The site on the target, a TonB C-terminal domain-containing protein from Janthinobacterium, posed a mixed chemical problem. An exposed strand edge offered backbone groups for hydrogen bonding, while the surface beside it was rich in methionine, proline and aromatic side chains. All structures and outcomes described here were computed, and none was measured.

Target sequence: MPYRLSPSSAGSLLATNCLAILLAGCHTATPAPLSTPAVRVPASMPAGCTPPAWPLGEKRRGAQGRVTLHFTVEADGKVSAAAVIRSSGYPALDEAARDALARCTFQPETLDGKPVASKVIMPYQWINE

Starting minibinder sequence: SFTPAYKEVDSQGKPYWAVKDEKGRVITLKPGKKYLVRINGWLVEIVVEDDERPEPTIRNNRQ

In silico complex, binder last:
Amino acid sequence: MPYRLSPSSAGSLLATNCLAILLAGCHTATPAPLSTPAVRVPASMPAGCTPPAWPLGEKRRGAQGRVTLHFTVEADGKVSAAAVIRSSGYPALDEAARDALARCTFQPETLDGKPVASKVIMPYQWINE
Amino acid sequence: SFTPAYKEVDSQGKPYWAVKDEKGRVITLKPGKKYLVRINGWLVEIVVEDDERPEPTIRNNRQ
């Protein structure tokens, strides 16, 4: 049964004082981390890959449109996941753009100069001329 | 989270957006303008709205 009304006898009060000093020391003024903003440079286009060829059926029928792609780009610049998140209305155009860009090696995103994995949203416009 | 454009500061300390094409030429991006730039063999359309970050779209190459 916890004793709520412990007497504040003289002996107990002196011992409490030593503990309070130790707890104040535990409030170490941990210096606030130096708030240097992290420098994040987004992923960019790599060299060494080629644009997709037109799917012949879609080119002949005048297909065109904008596809929005989503890639996971790893720290080494390779694409580990590729998805169409908004279709151009022509699956063959969507897949051609997705597959061609998925083969690229991107310059990866960096955080304070260190490569990191990132998510890339990439609009691709098919213009049929 | 994708952009070939980068922010720079001119000699008077004023910020601006720029992009470097595949020949190493630096193009200053002005608000309200559309730019067509070739980067690493890819044709990139860049639209700059007011003071906001430029918005890139990749395009197929011309025939």
């Amino acid at each position: 049964m916890p004793y709520r009304l412990s007497p504040s006898s003289a002996g107990s009060l002196l011992a409490t004082n030593c503990l309070a000093i130790l707890l104040a020391g535990c409030h170490t003024a941990t210096p606030a981390p130096l708030s240097t903003p992290a420098v994040r440079v987004p992923a960019s286009m790599p060299a060494g890959c080629t644009p997709p060829a037109w799917p012949l059926g879609e080119k002949r029928r005048g297909a065109q449109g904008r596809v929005t792609l989503h890639f996971t780009v790893e720290a080494d610049g390779k694409v580990s996941a590729a998805a169409v998140i908004r279709s151009s209305g022509y699956p063959a155009l969507d897949e051609a753009a997705r597959d061609a860009l998925a083969r690229c090696t991107f310059q990866p995103e960096t955080l304070d100069g260190k490569p990191v994995a990132s998510k890339v949203i990439m609009p691709y416009q098919w213009i049929n001329e | 989270s994708f952009t070939p454009a980068y922010k720079e500061v001119d000699s008077q300390g004023k910020p601006y957006w720029a992009v470097k094409d595949e020949k190493g030429r630096v193009i200053t991006l002005k608000p309200g303008k559309k730019y067509l730039v070739r980067i690493n063999g890819w044709l990139v359309e860049i639209v700059v709205e007011d003071d906001e970050r430029p918005e890139p779209t990749i395009r197929n190459n011309r025939q």

In the 63-residue starting design, I58 and N60 on the binder's sixth strand paired with the target backbone between P123 and I127. Binder W42, on the fifth strand, lay in a largely nonpolar patch that included target M45, P51, L101 and Y124. At the binder's N terminus, F2 rested against target S44, M45, V120 and M122. Each mutant was made from, and compared with, the best design up to that point, termed the reference.

The W42F+T57V+N60Q mutant was predicted to gain affinity for the target. The smaller ring of binder F42 stayed against target M45, P51 and L101, adding P46 but no longer reaching P52, C104 or Y124. Binder V57 kept target P123 and exchanged Y124 for R66. Binder Q60, one methylene longer than asparagine, reached target W54 and formed hydrogen bonds to Y124 and the P52 backbone. Nearby, binder N61 gained a backbone hydrogen bond to target W54, and binder R62 met target K59. Binder S1 also paired with the target K119 backbone. The longer amide may have helped seat the binder's tail, although no substitution was tested alone. All three were carried forward in the new reference.

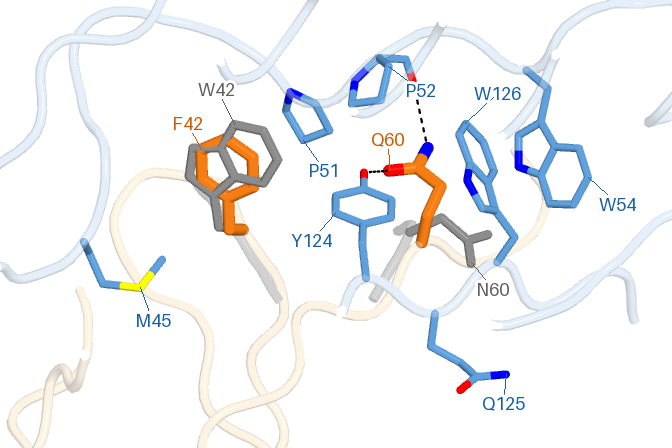
W42F and N60Q near target M45, P52, W54 and Y124, with old side chains in gray, new ones in orange and target residues in blue. In every panel, a dashed line is a polar contact in that particular model; the description keeps to bonds found in a majority of the models.

The N61V+R62E+Q63H mutant was expected to bind much worse. In the reference, binder R62 lay along target K59, N128 and E129, with hydrogen bonds to N128 and the I127 backbone. Glutamate there only grazed target I127 and E129, possibly because it shared the negative charge of E129. Binder V61 lost the hydrogen bond to target W54, and binder H63 made no lasting contact where glutamine had made only marginal ones. The reference was retained.

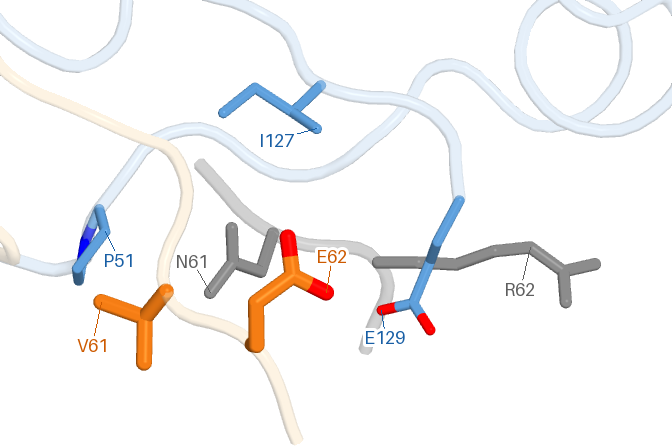
R62E and N61V near target P51, I127 and E129, with the old binder laid onto the new pose.

For F42W+V44I+R53F, the modelled interface was far weaker, and the mutant was discarded. Binder F42 and V44 had both touched target M45 from the fifth strand, while binder loop residue R53 had skimmed target P42. The mutant could not be placed reliably on the target, so its contacts were unknown. Tryptophan at position 42 had been accommodated in the starting design, which argued against blaming its size alone.

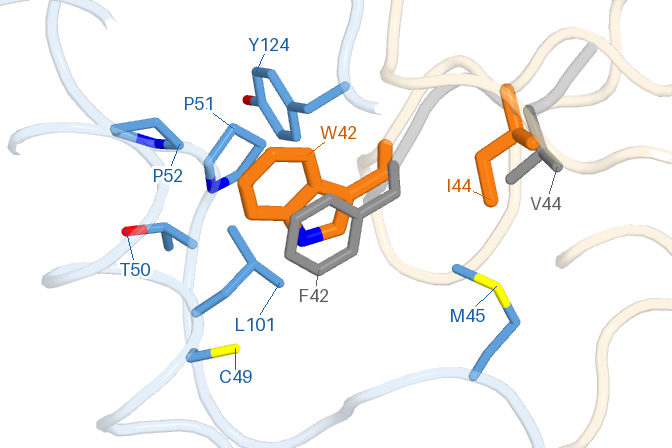
F42W and V44I laid onto the reference pose, near target M45, P51, L101 and Y124.

The F42R+P56A+Q63Y mutant was predicted to lose a great deal of affinity and was not kept. No dependable bound arrangement emerged. Binder P56 and Q63 had been at the fringe of the interface, whereas F42 had covered the target's nonpolar patch. The cost of putting a charged group against target M45 and L101 was therefore a plausible cause, though removing the proline could also have loosened the binder's sixth strand.

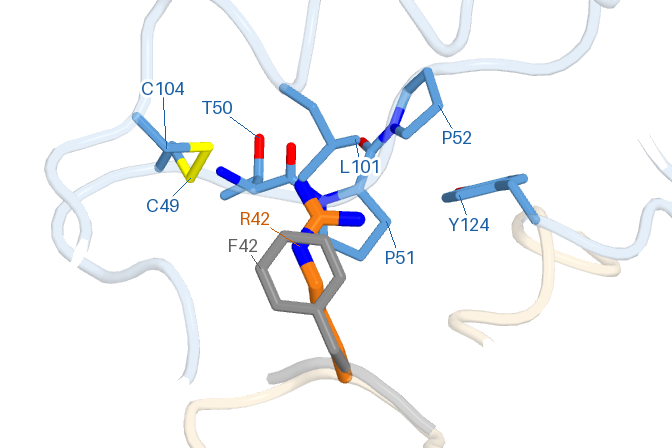
F42R laid onto the reference pose, near target C49, P51, L101 and Y124.

The S1L+P4S+R59K mutant was expected to bind worse, leaving the reference unchanged. Binder L1 lacked the backbone pairing of serine with target K119, and binder S4 only brushed target M45, against which proline had rested. Lysine at binder position 59 kept target I127 and added Q125. Binder N40 gained contacts with target M45 and P46, but binder V44 and F42, respectively, lost theirs with those residues. Looser nonpolar packing in this region may have accounted for the decline.

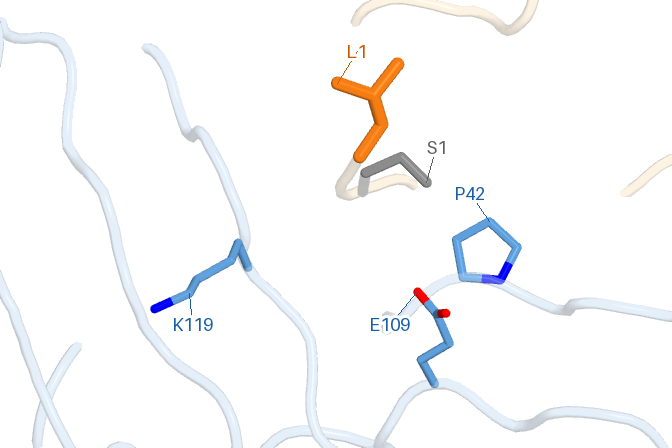
S1L near target P42, E109 and K119.

For S1E+F42A+R62L, computed binding was much poorer, and the mutant was dropped. Its position on the target was unresolved. Alanine removed the binder ring that had covered target M45, P51 and L101, leucine replaced the arginine that had bonded to target N128, and glutamate replaced the serine paired with target K119. Any of these changes could have contributed.

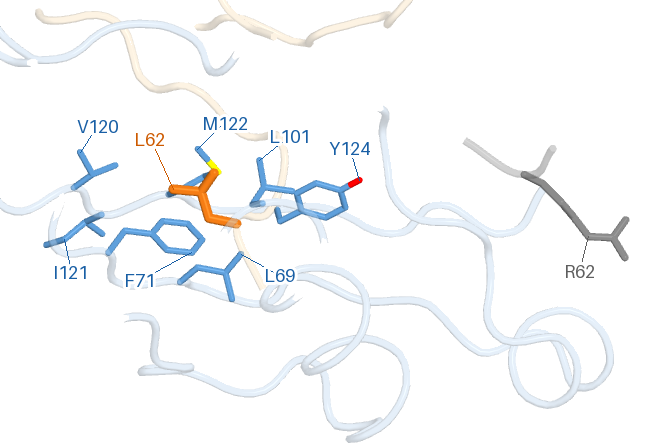
R62L laid onto the reference pose, with target L101, V120, M122 and Y124 among the residues drawn.

The T3S+R59N+Q60R mutant was predicted to keep roughly the affinity of the reference, and did not replace it. Binder S3 lost threonine's contact with target P42, but preserved the backbone pairing with A43 and added a hydrogen bond to S44. Binder N59 still touched target I127. Binder R60 gave up target W54 and the hydrogen bond to Y124, yet retained the strand pairing and the hydrogen bond to the target P52 backbone. Another long hydrogen-bond donor thus appeared able to stand in for glutamine in this setting.

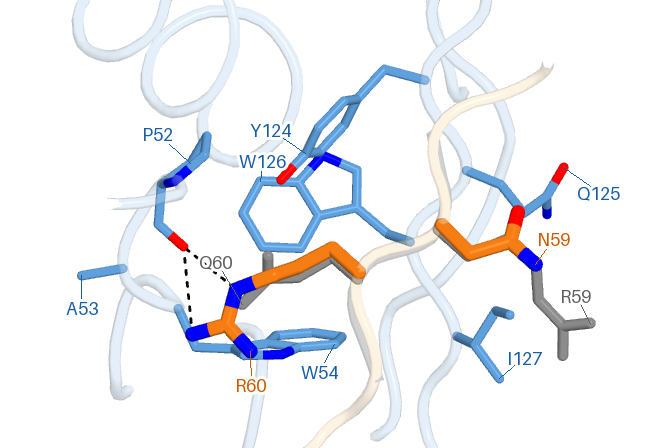
Q60R and R59N near target P52, W54, Y124 and I127.

The F2S+T3I+I58L mutant was expected to bind far worse and was set aside. Binder F2 had nestled among target residues including M45, F106, V120 and M122, whereas serine offered only a hydrogen bond to the target A43 backbone. Binder I3 lost its pairing with target A43. Binder L58 kept the strand pairing and added target M45 and P46, but binder F42 lost target M45, and binder Q60 lost its bond to target P52. Removal of the N-terminal ring was a likely contributor, although it was not isolated.

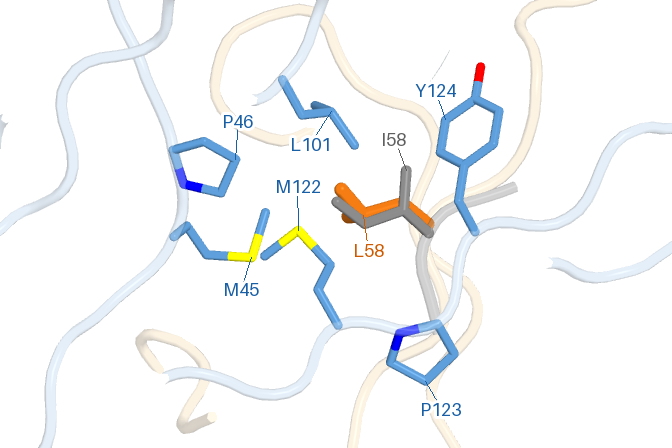
I58L near target M45, P46, M122 and Y124.

For R53W+I58V+Q60M, the predicted interface was much weaker, and the reference stood. No reliable complex was obtained. Valine shortened the binder side chain that had lain on target M122 and Y124, and methionine could not supply glutamine's hydrogen bonds to target P52 and Y124. These losses could not be separated from the effect of a bulky tryptophan in the binder loop near target P42.

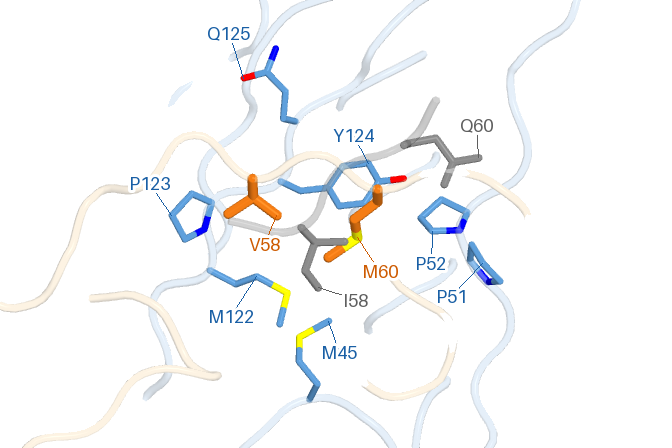
Q60M and I58V near target M45, P52, M122 and Y124.

The V57L+R59N+Q60R mutant showed a large predicted loss of affinity and was not adopted. It had no well-defined placement on the target. Because R59N+Q60R had been tolerated alongside T3S, the likeliest cause was V57L, although T3S was also absent here. Binder V57 had touched target R66 and P123, and its beta-branched side chain may have supported the strand better than leucine did.

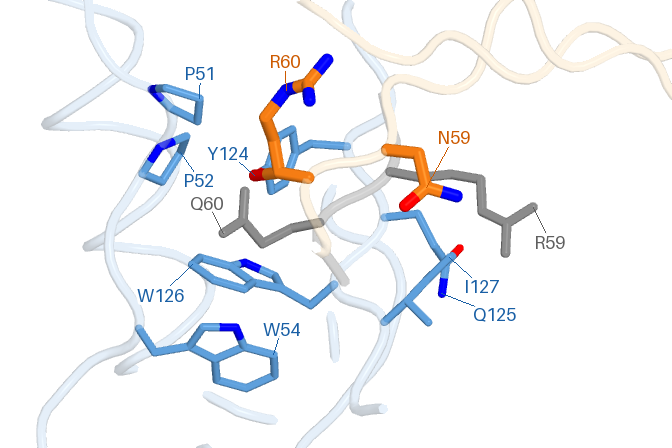
Q60R and R59N near target P51, P52, W126 and I127.

The T3S+R59N+Q60V mutant was expected to bind much worse, so the reference remained. It differed from the tolerated T3S+R59N+Q60R only at binder position 60, which isolated the effect of valine relative to arginine. Binder V60 kept target Y124 and the pairing with Q125, but lost target P52, W126 and the pairing with I127. Further along, binder N61 and R62 lost their backbone hydrogen bonds to target W54 and I127. The short side chain apparently could not reach across to the target loop, leaving the binder's tail poorly anchored.

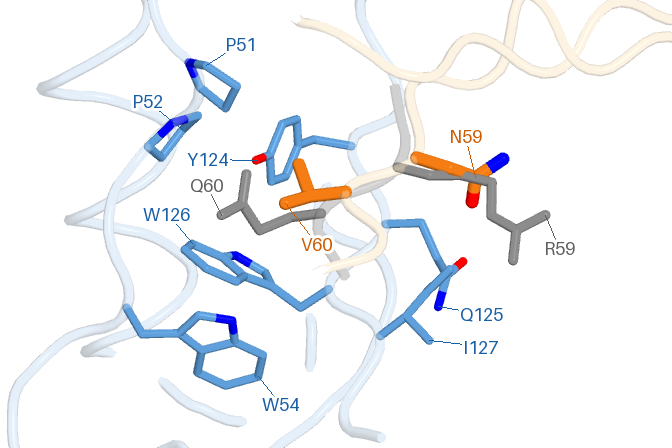
Q60V and R59N near target P52, W54, Y124 and Q125.

For F42V+I58V+Q63L, modelled binding was far poorer, and nothing was carried forward. The bound geometry was too uncertain to assign contacts. Both valines reduced the binder's nonpolar bulk, one over target M45 and L101 and the other over target M122 and Y124. Underfilling these surfaces seemed a likelier cause than replacing the peripheral binder Q63.

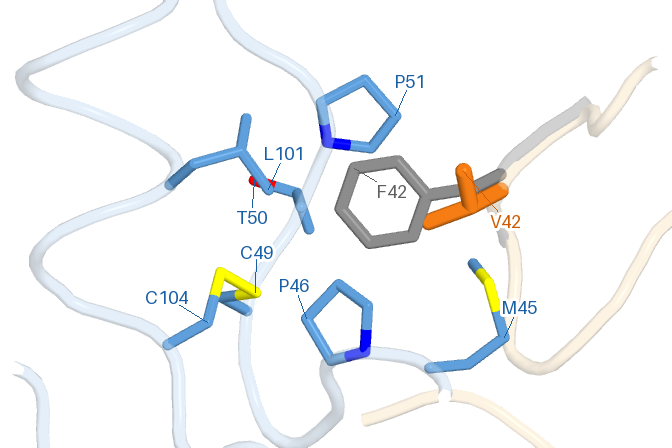
F42V laid onto the reference pose, near target M45, P46, P51 and L101.

The T3A+V57E+Q60M mutant was predicted to lose affinity sharply and was rejected. Binder A3 preserved the contacts of threonine, and binder E57 added a salt bridge to target R66, while binder S1 lost its pairing with target K119. Binder M60 kept the strand pairing and lay against target P51, P52, W54, Y124 and W126, but lacked glutamine's side-chain hydrogen bonds. Packing may have been a poor replacement for those bonds, or glutamate may have suited the strand less well than valine.

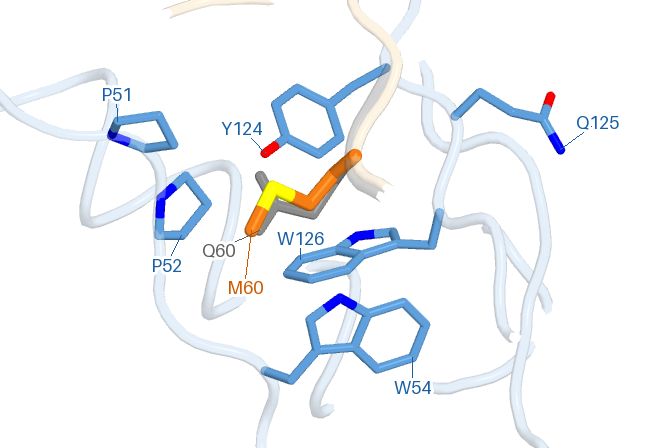
Q60M near target P51, P52, W54, Y124 and W126.

The P4Q+F42M+I58W mutant was expected to bind far less well and was not retained. Binder Q4 added a hydrogen bond to the target M45 backbone, and binder M42 gained target Y124 while losing P46, C49 and T50. Binder W58 maintained the strand pairing and reached target M45. However, binder I39 and V44 came away from target M45, and binder V57 from target P123. The large indole may have displaced neighboring side chains, and new hydrogen bonds from binder N40 to target G48 and C49 evidently did not compensate.

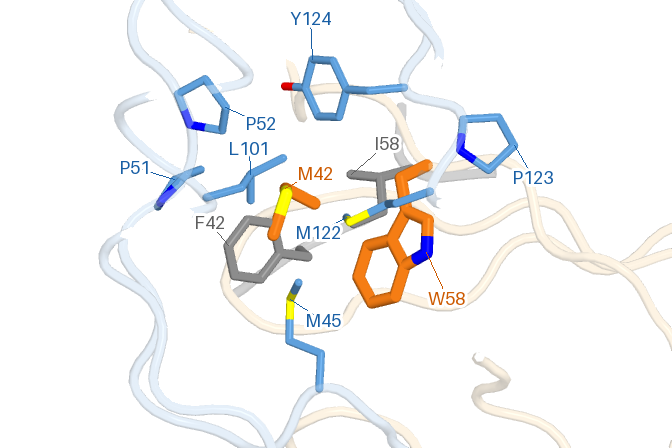
F42M and I58W near target M45, L101, M122 and Y124.

For S1A+N61F+Q63K, the computed interface was much weaker, and the reference was kept. None of the new residues held a stable contact. Binder S1 and N61 had formed backbone hydrogen bonds to target K119 and W54, while binder Q63 had only skirted target W54 and K59. Since the replacements had the same backbone groups, altered conformations at the chain ends were a possible explanation.

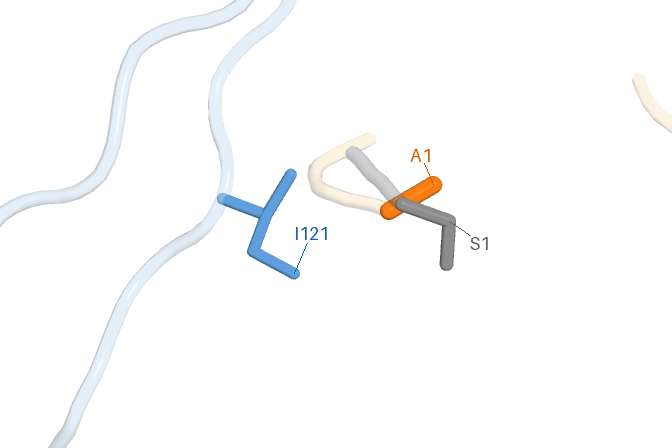
S1A and target I121, with the old binder laid onto the new pose.

The E49K+D51G+R53I mutant was predicted to gain affinity and became the reference. All three substitutions lay in a binder loop. Positions 49 and 51 made no persistent target contact before or after, and I53, like arginine, only grazed target P42. Binder S1 switched its backbone partner from target K119 to A43. The contacts did not explain the gain, which may have reflected loop conformation or overall charge.

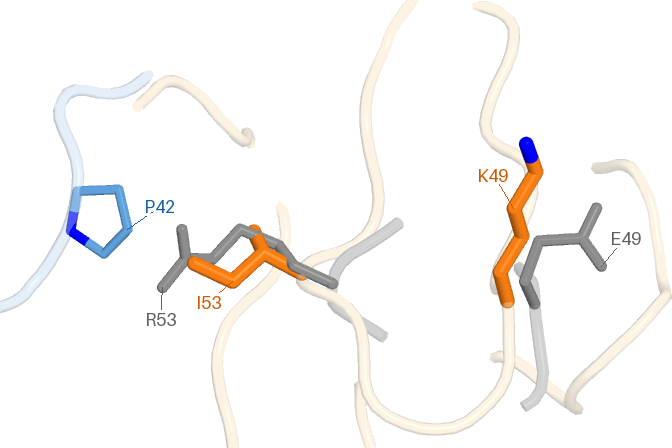
R53I and E49K, shown with target P42.

This mutant was the best design overall. It carried W42F+E49K+D51G+R53I+T57V+N60Q, had a confidently modelled interface, and was predicted to bind far better than the starting design.

Final sequence: SFTPAYKEVDSQGKPYWAVKDEKGRVITLKPGKKYLVRINGFLVEIVVKDGEIPEPVIRQNRQ

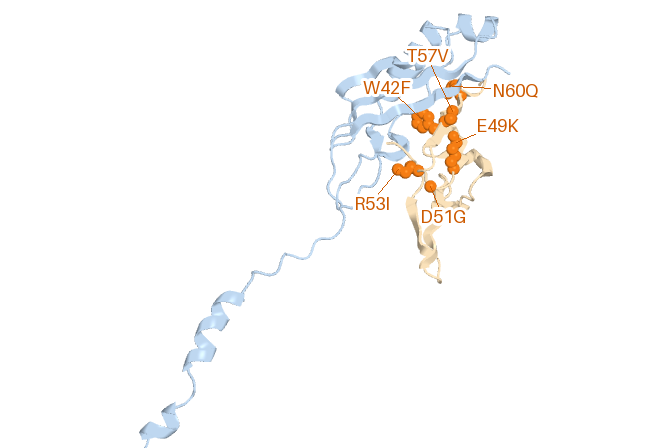
The whole final complex, with the target in pale blue, the binder in pale orange and side chains that differ from the start as orange spheres.

Taken together, the predictions favored a binder strand paired with target P123 to I127 and flanked by nonpolar packing around target M45. Although most substitutions were assessed only in combination, the preferred binder had phenylalanine at positions 2 and 42, supported by P4, I39 and V44, with beta-branched V57 and I58 on the pairing strand. The clearest preference was at binder position 60, for a long hydrogen-bond donor that reached the target P52 backbone: glutamine or, in one background, arginine. Binder N61 and R62 held the tail against target W54, I127 and N128, whereas binder positions 3 and 59 and the loop from 49 to 53 allowed some variation. The predictions disfavored combinations that removed either phenylalanine ring, replaced I58, put valine or methionine at position 60, or detached the binder's tail.